# Shaping a minibinder against DNA-binding protein G5P

The target is DNA-binding protein G5P, with this sequence: MANLIIEIREGDSVRTQSGTSNRTGKPYSIRKQEGWFHSKTEPYPSKVELNLADNQPPYAPGMYQIDFDQSVFVDRYNSLQLGRLQLQRQAPKEVSKAS

The starting binder, 78 residues long, has this one: DKKMIKQLQLYIEILEYLIELAEKNPKAFLKILKKKISGGGDGDGDDAAIKFFKNFYNFLKENLKFIKKIKKKIKKKQ

The two are predicted to dock like this:
């Protein structure tokens, strides 16, 4: 069973959604990176947005899968939630050192 | 609306993947859950983990139904 695939293409945009929190009156800033979701039900990938954590560099171009171990968490009410999606690069091509 | 439909499709497939994992490979799914409920699962036997698994599995199915309804409603407005 294959994990879901998100592709990051060179030149994909990163935008900032910013404002002031109505609750705290403090500014907030959320960076969102474009990615391409390869749906099993569609012949072409779909553009989606990924929220970046503070100080997280944008994902480099490449093929990624979803790291579910890092993307789910247990909240303060002891309920499992799907949080900010974390991607991991698909297993890199291993170059043999024995040559 | 088209952006939202595409984003909803991503979430639908995430939920379907987790549901399929829980159904076809429950040991792998339980490993993920046990890591998240840390400090409680080891040594207690399987009852607590199984109960948490069932509750989360039902939650996944309920959320999938809800998100599919929202997606269908948005498509009709197109």

The site spans the target's N-terminus, strands bearing Phe37, Val48 and Leu80, and a helical stretch around Phe68. The binder's first helix makes most of the starting contacts, its second lies beside target Asp69 and Val72, and its third meets target Leu80. Every structure and outcome here is a computed prediction, untested by experiment.

Each candidate carries one or two replacements in the binder and is compared with the reference, the best design up to that point.

## The third helix and target Leu80

May I ask whether Asp42Pro with Phe56Pro is bad news for binding? No, the prediction is neither good nor bad, and the reference stays. Binder position 42, in a loop, has no lasting contact with the target as either residue. Phe56, in the third helix, rests against target Leu80, and proline gives that up. However, binder Leu60 now meets that leucine, while binder Phe59 and Lys36 reach target Ser79 and Phe73, which may make up the loss.

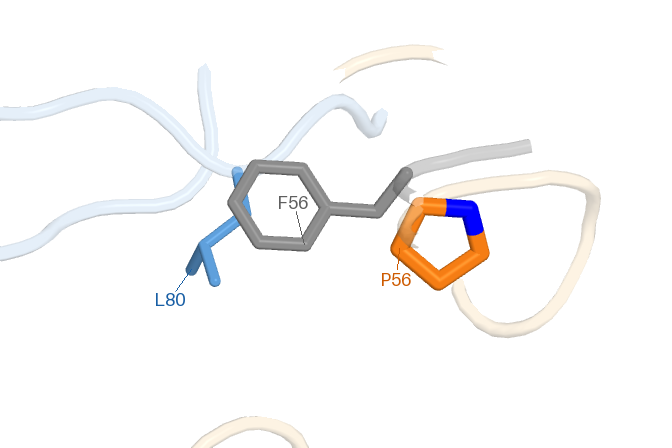
Phe56Pro is shown beside target Leu80, with the old side chain in gray, the new one in orange and the target's residues in blue. In every panel, a dashed line is a polar contact in that particular model; a bond that most other predictions lack is treated as absent in the text.

Can the Phe59Tyr candidate out-bind the reference? No, it is predicted to tie, and is not kept. Phe59, in the third helix, only grazes target Leu80 and Gln81, whereas tyrosine forms a hydrogen bond to Gln81. Polar groups must shed water to pair with each other, so perhaps the new bond merely pays for itself.

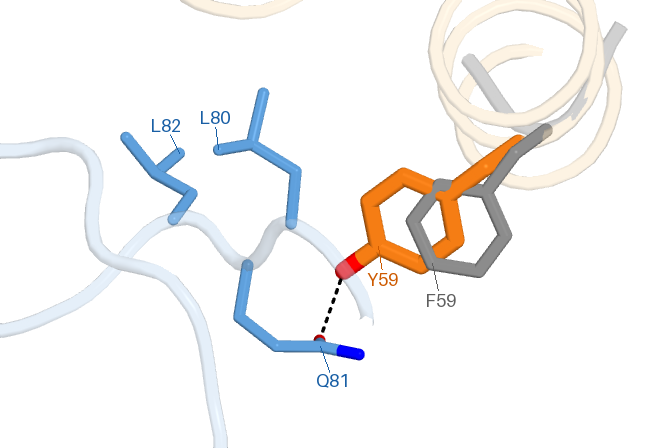
Phe59Tyr is shown with target Leu80, Gln81 and Leu82.

## The face of the first helix

Would Leu10Met with Tyr17Phe bind the target better or worse than the reference? Neither; the computed result is about the same, and the reference stands. Binder Met10 keeps leucine's contacts with target Phe37 and Val48 but loses Ile6. Binder Phe17 still lies against target Met1, Asn3, Leu4 and Phe68, losing only Ala2. The tyrosine's hydroxyl therefore looks dispensable, at least in this pairing.

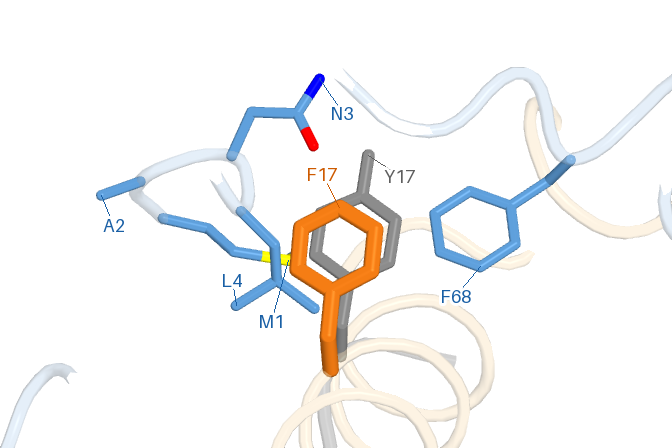
Tyr17Phe is shown among target Met1, Ala2, Asn3, Leu4 and Phe68.

Does Glu20Val with Leu21Met enhance binding? No, predicted binding is essentially unaltered, and neither is carried forward. Both original side chains touch target Met1. Valine preserves that contact, while the new methionine finds no stable partner. Elsewhere, binder Lys3 gains a salt bridge to target Glu49, and binder Ile14 loses target Leu82. These shifts may cancel, or contact with the very tip of the target chain may count for little.

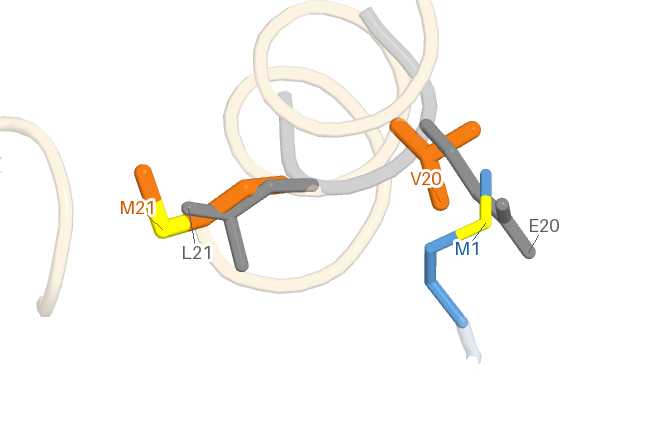
Glu20Val and Leu21Met are shown next to target Met1.

Is Gln7Leu with Tyr17Phe bad news for binding, do you think? Yes, very bad news in the prediction, and the pair is dropped. In the reference, binder Gln7 touches target Val48 and hydrogen-bonds to the backbone of target Glu49, which a leucine side chain cannot do. The candidate cannot be placed reliably on the target, so there are no new contacts to inspect. Since Tyr17Phe is tolerated alongside Leu10Met, suspicion falls on Gln7Leu, though it is not tested alone.

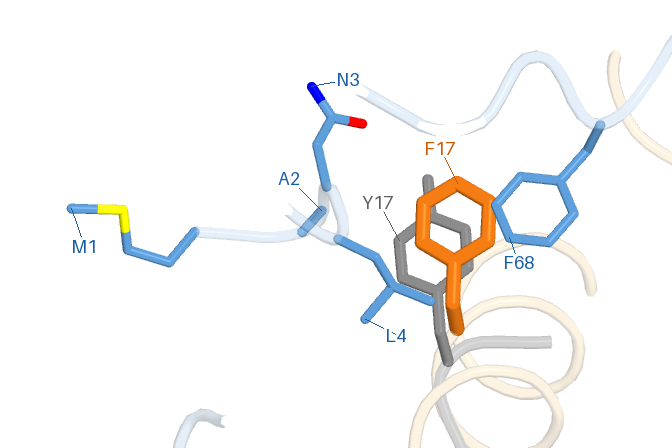
Tyr17Phe, one of the pair, is shown with target Met1 through Leu4 and Phe68.

Can Leu10Ile with Glu13Ser out-bind the reference? No, it is predicted to fall far short, and is set aside. Binder Leu10 and Glu13 both lean on target Phe37, and the glutamate also hydrogen-bonds to target Ser39 and the backbone of Lys40. No trustworthy arrangement emerges for the candidate. Serine is probably too short for those bonds, and isoleucine, branched close to the backbone, may fit differently, but we cannot divide the blame.

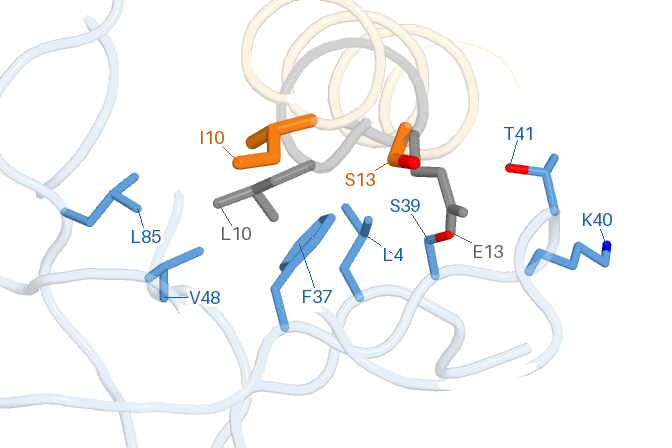
Leu10Ile and Glu13Ser are shown with target residues including Phe37, Ser39, Lys40 and Val48.

## Around target Leu80, Ser39 and Phe68

Would Phe56Pro with Lys69Arg bind better or worse? Neither; it is modelled as about equal, so the reference is unchanged. Both positions are in the binder's third helix, and position 69 holds no steady contact before or after. Pro56 only brushes target Asn78 and Leu80, and binder Leu60 again takes up contact with Leu80. Proline usually disturbs a helix, yet a neighbour seems able to cover for the lost ring.

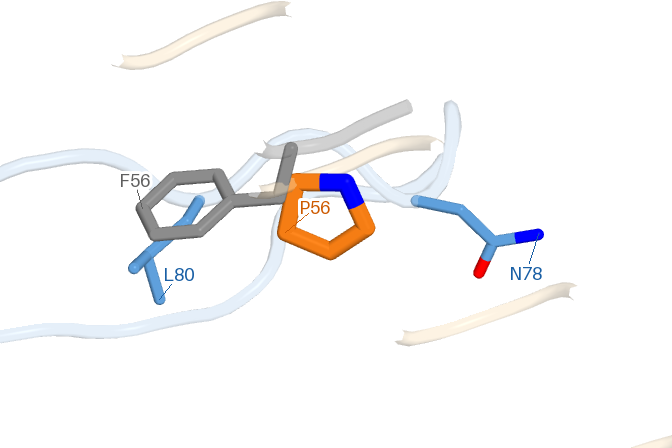
Phe56Pro is shown near target Asn78 and Leu80.

Does Glu13Asp enhance binding? No, it reduces predicted binding, and glutamate stays. At this first-helix position, aspartate keeps the charge but is shorter by one methylene group. The candidate's placement is uncertain, so we can only infer that the carboxylate needs glutamate's length to reach target Ser39 and the backbone of Lys40. Charge alone appears insufficient.

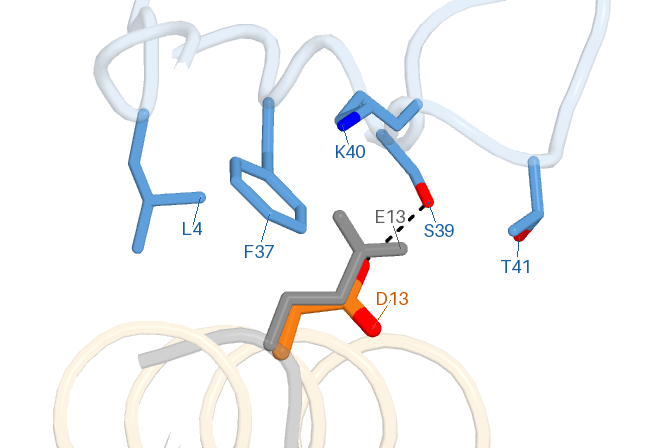
Glu13Asp is shown with target Leu4, Phe37, Ser39, Lys40 and Thr41.

Might I ask whether Ile14Leu with Glu20Val is bad news? Yes, predicted binding is weaker, and neither is kept. Ile14, midway along the first helix, sits among the hydrophobic target residues Ile66, Phe68, Leu82 and Leu85. Leucine trades target Phe68 for Leu4, and binder positions 20 and 21 both let go of target Met1. Glu20Val is tolerated in its earlier pairing, which suggests that shape matters at position 14, without proving it.

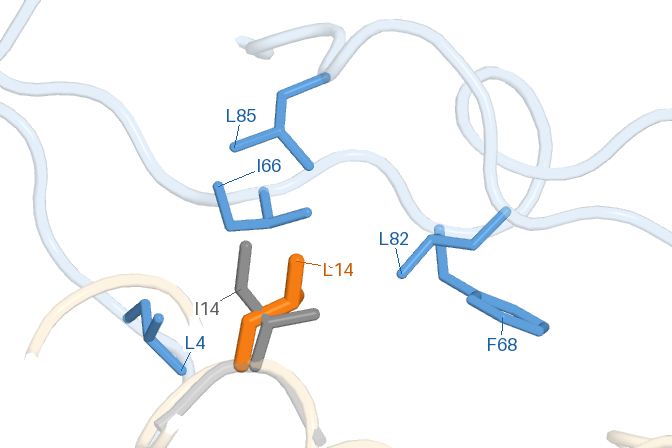
Ile14Leu is shown amid target Leu4, Ile66, Phe68, Leu82 and Leu85.

Can Leu18Met out-bind the reference? No, the computed outcome is a tie, and leucine remains. One turn farther along the first helix, either side chain lies against target Phe68, and the candidate adds a contact between binder Glu13 and target Leu4. A flexible hydrophobic residue of similar size apparently does the same job.

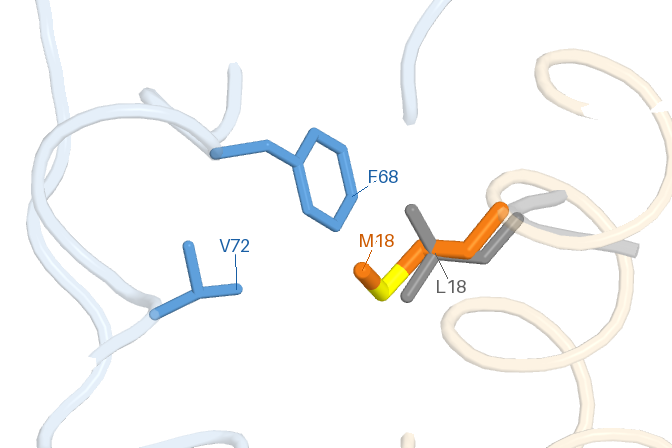
Leu18Met is shown beside target Phe68 and Val72.

Would Tyr17Leu bind better or worse than the reference? Worse, by prediction, so tyrosine is retained. Binder Tyr17 spreads across the target's N-terminal residues and Phe68, and with leucine no dependable bound position is found. Set this beside the phenylalanine tolerated with Leu10Met: the likely requirement is a broad, flat ring, which leucine cannot supply.

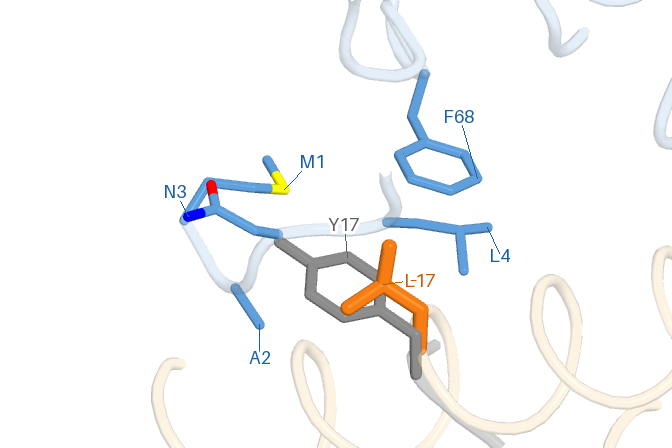
Tyr17Leu is shown with target Met1, Ala2, Asn3, Leu4 and Phe68.

Does Glu13His with Leu18Phe enhance binding? No, it sharply reduces predicted binding, and both are discarded. The complex is too uncertain for its contacts to be read. Histidine may fail to reproduce the glutamate's bonds to the target's Ser39 loop, and phenylalanine may crowd target Phe68. Either could be responsible, although every candidate that alters binder Glu13 has fared poorly.

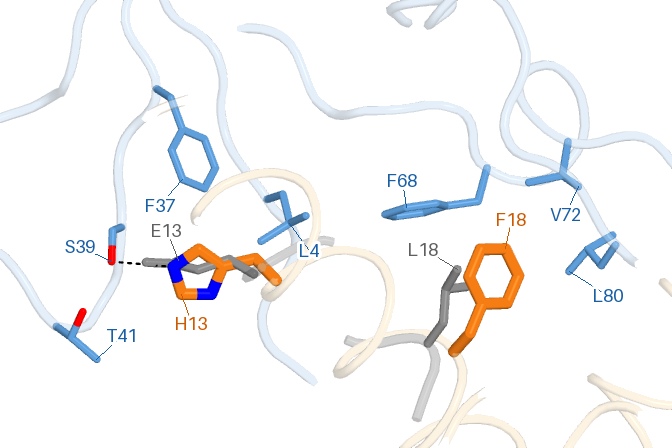
Glu13His and Leu18Phe are shown with target residues including Phe37, Ser39, Phe68 and Val72.

## The target strands around Val72, Glu49 and Ser79

Let me ask whether Lys36Ala with Phe59Ser is bad news for binding. No, it is good news in the prediction, and this candidate becomes the reference. Lys36, in the second helix, touches target Asp69 and Val72 and hydrogen-bonds to their backbones, whereas alanine just skims Val72. In the third helix, Ser59 exchanges phenylalanine's glancing contacts for packing against target Ser79 and a hydrogen bond to the backbone of Leu80.

Binder Tyr11, Leu15 and Ile32 also gain target Leu85, Leu82 and Phe68, respectively, while binder Ile14 loses Phe68. Smaller side chains may let the helices settle closer, but neither replacement can take the credit alone.

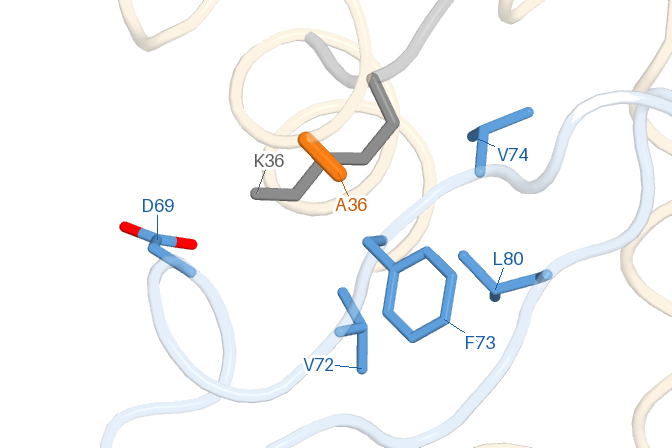
Lys36Ala is shown with target Asp69, Val72, Phe73, Val74 and Leu80.

Can Gln7Trp out-bind this new reference? No, its predicted binding falls short, and glutamine stays. The tryptophan, in the first helix, lies against target Glu49 but loses glutamine's hydrogen bond to that backbone. The recently gained contacts of binder Tyr11, Leu15 and Ser59 with target Leu85, Leu82 and Ser79 also disappear. A bulky ring seems a poor substitute for an amide here, and may shift the rest of the interface.

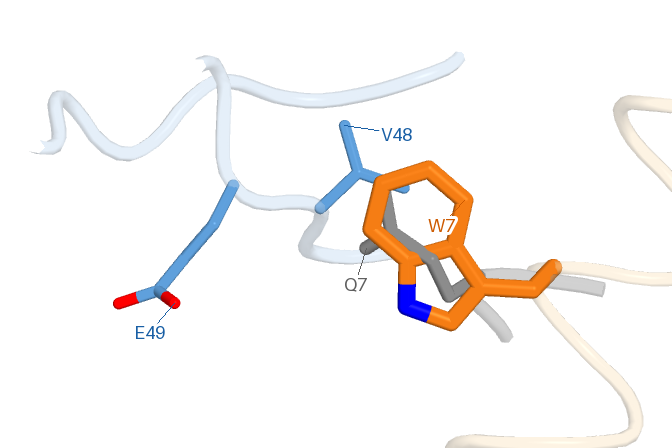
Gln7Trp is shown against target Val48 and Glu49.

Would Leu15Trp with Ala48Arg bind better or worse? Better than the reference, as modelled, and both are carried forward. In the first helix, Leu15 touches only target Leu82, while tryptophan stretches along Leu80, Gln81 and Leu82. In the third, Ala48 has no regular partner, while the long arginine reaches target Asn78 with a hydrogen bond. Binder Ile14 also recovers target Phe68, though binder Asn63 loses a bond to target Gln81. Both larger side chains plausibly use surface that was out of reach, but their separate shares are unknown.

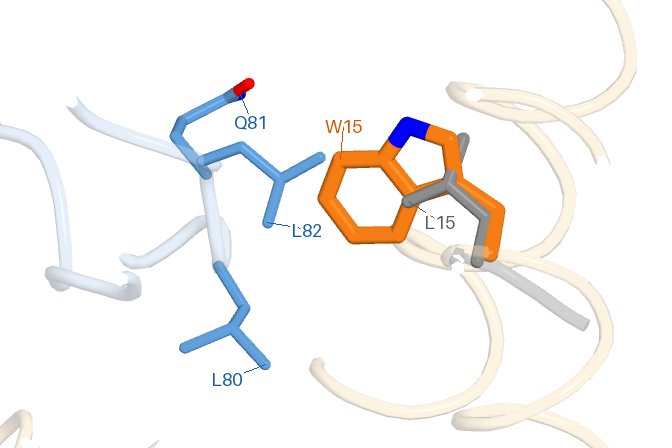
Leu15Trp is shown along target Leu80, Gln81 and Leu82.

Does Asn63His enhance binding? Yes, it enhances predicted binding, and the reference now includes it. Asn63, in the third helix, already hydrogen-bonds to the backbone of target Leu80. Histidine keeps that bond and adds one to target Ser79, while binder Arg48 gains a bond to the backbone of target Asp75. This replacement comes alone, so the gain is its own, probably because a ring with two nitrogens can serve both neighbouring partners on the strand.

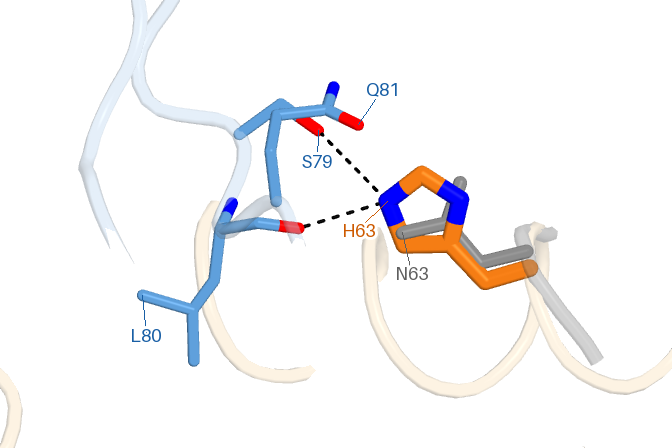
Asn63His is shown with target Ser79, Leu80 and Gln81.

Is Gln7Asn with Phe56Ala bad news, would you say? Yes, computed binding is weaker, and the reference holds. Binder Asn7 preserves the contact with target Val48 and the bond to the Glu49 backbone. Binder Phe56 by now covers target Val74, Asn78 and Ser79, whereas alanine scarcely reaches Asn78 and Leu80. Proline is tolerated at position 56 in the starting design, so the ring may matter only in its newer surroundings. The shorter amide at position 7 could also contribute.

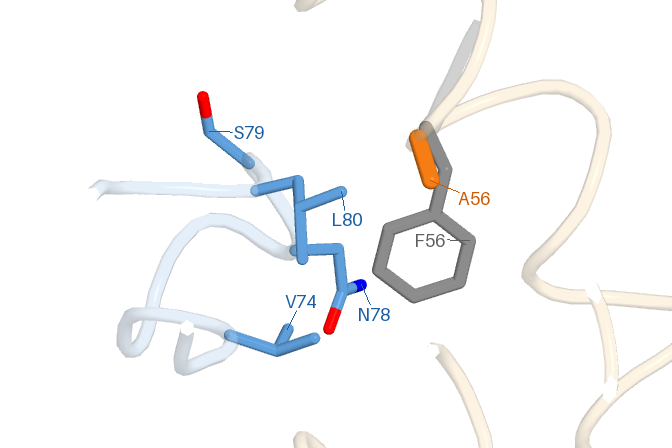
Phe56Ala is shown with target Val74, Asn78, Ser79 and Leu80.

Can Ile37Val with Glu62Arg out-bind the reference? No, it falls far short in the prediction, and is rejected. Position 37, in the second helix, touches target Val74 as either residue, and position 62, in the third, has no persistent target contact as either. Binder Arg48 loses its bond to target Asp75, and binder Ser59 its packing against target Ser79, but these modest changes do not readily explain so large a drop.

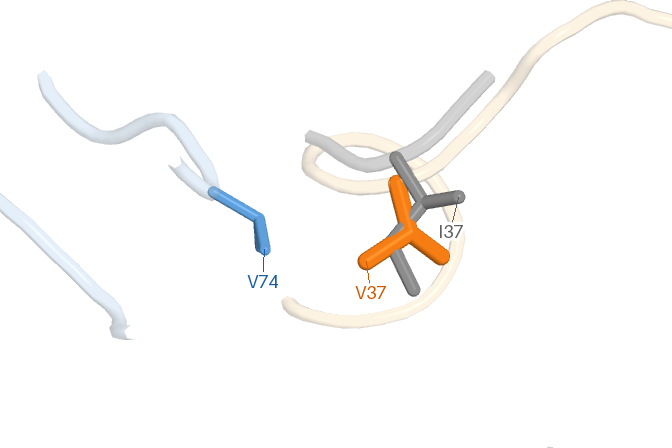
Ile37Val is shown beside target Val74.

## The interface as a whole

The best design carries Leu15Trp, Lys36Ala, Ala48Arg, Phe59Ser and Asn63His. It is predicted to bind far better than the starting binder, and its interface is modelled with confidence.

Its sequence is: DKKMIKQLQLYIEIWEYLIELAEKNPKAFLKILKKAISGGGDGDGDDRAIKFFKNFYNSLKEHLKFIKKIKKKIKKKQ

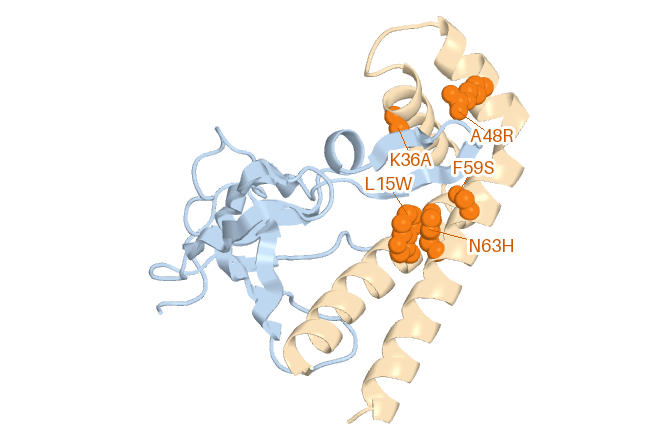
The whole final complex is shown with the target in pale blue, the binder in pale orange and the side chains that differ from the start as orange spheres.

So what does this target want? Along the binder's first helix, the predictions favor a hydrophobic face built from Leu10, Ile14, an aromatic ring at 17 and Leu18, with methionine tolerated at 10 and 18. They also favor two polar anchors: Gln7 for the backbone of target Glu49, and Glu13 for target Ser39 and Lys40.

The predicted gains gather around the target strand from Asn78 to Leu82. There the favored binder offers a broad ring at 15, a long hydrogen-bond donor at 48, serine at 59 together with alanine at 36, and histidine at 63, while retaining Phe56. Among these gains, only the histidine's is shown in isolation.

The predictions argue against shortening binder Glu13, removing the ring at 17 or placing a bulky hydrophobic residue at 7. They also disfavor Ile14Leu with Glu20Val, Gln7Asn with Phe56Ala, and Ile37Val with Glu62Arg. Overall, they favor preserving the first helix's anchors and hydrophobic face while adding packing and hydrogen bonds along the target's Leu80 strand.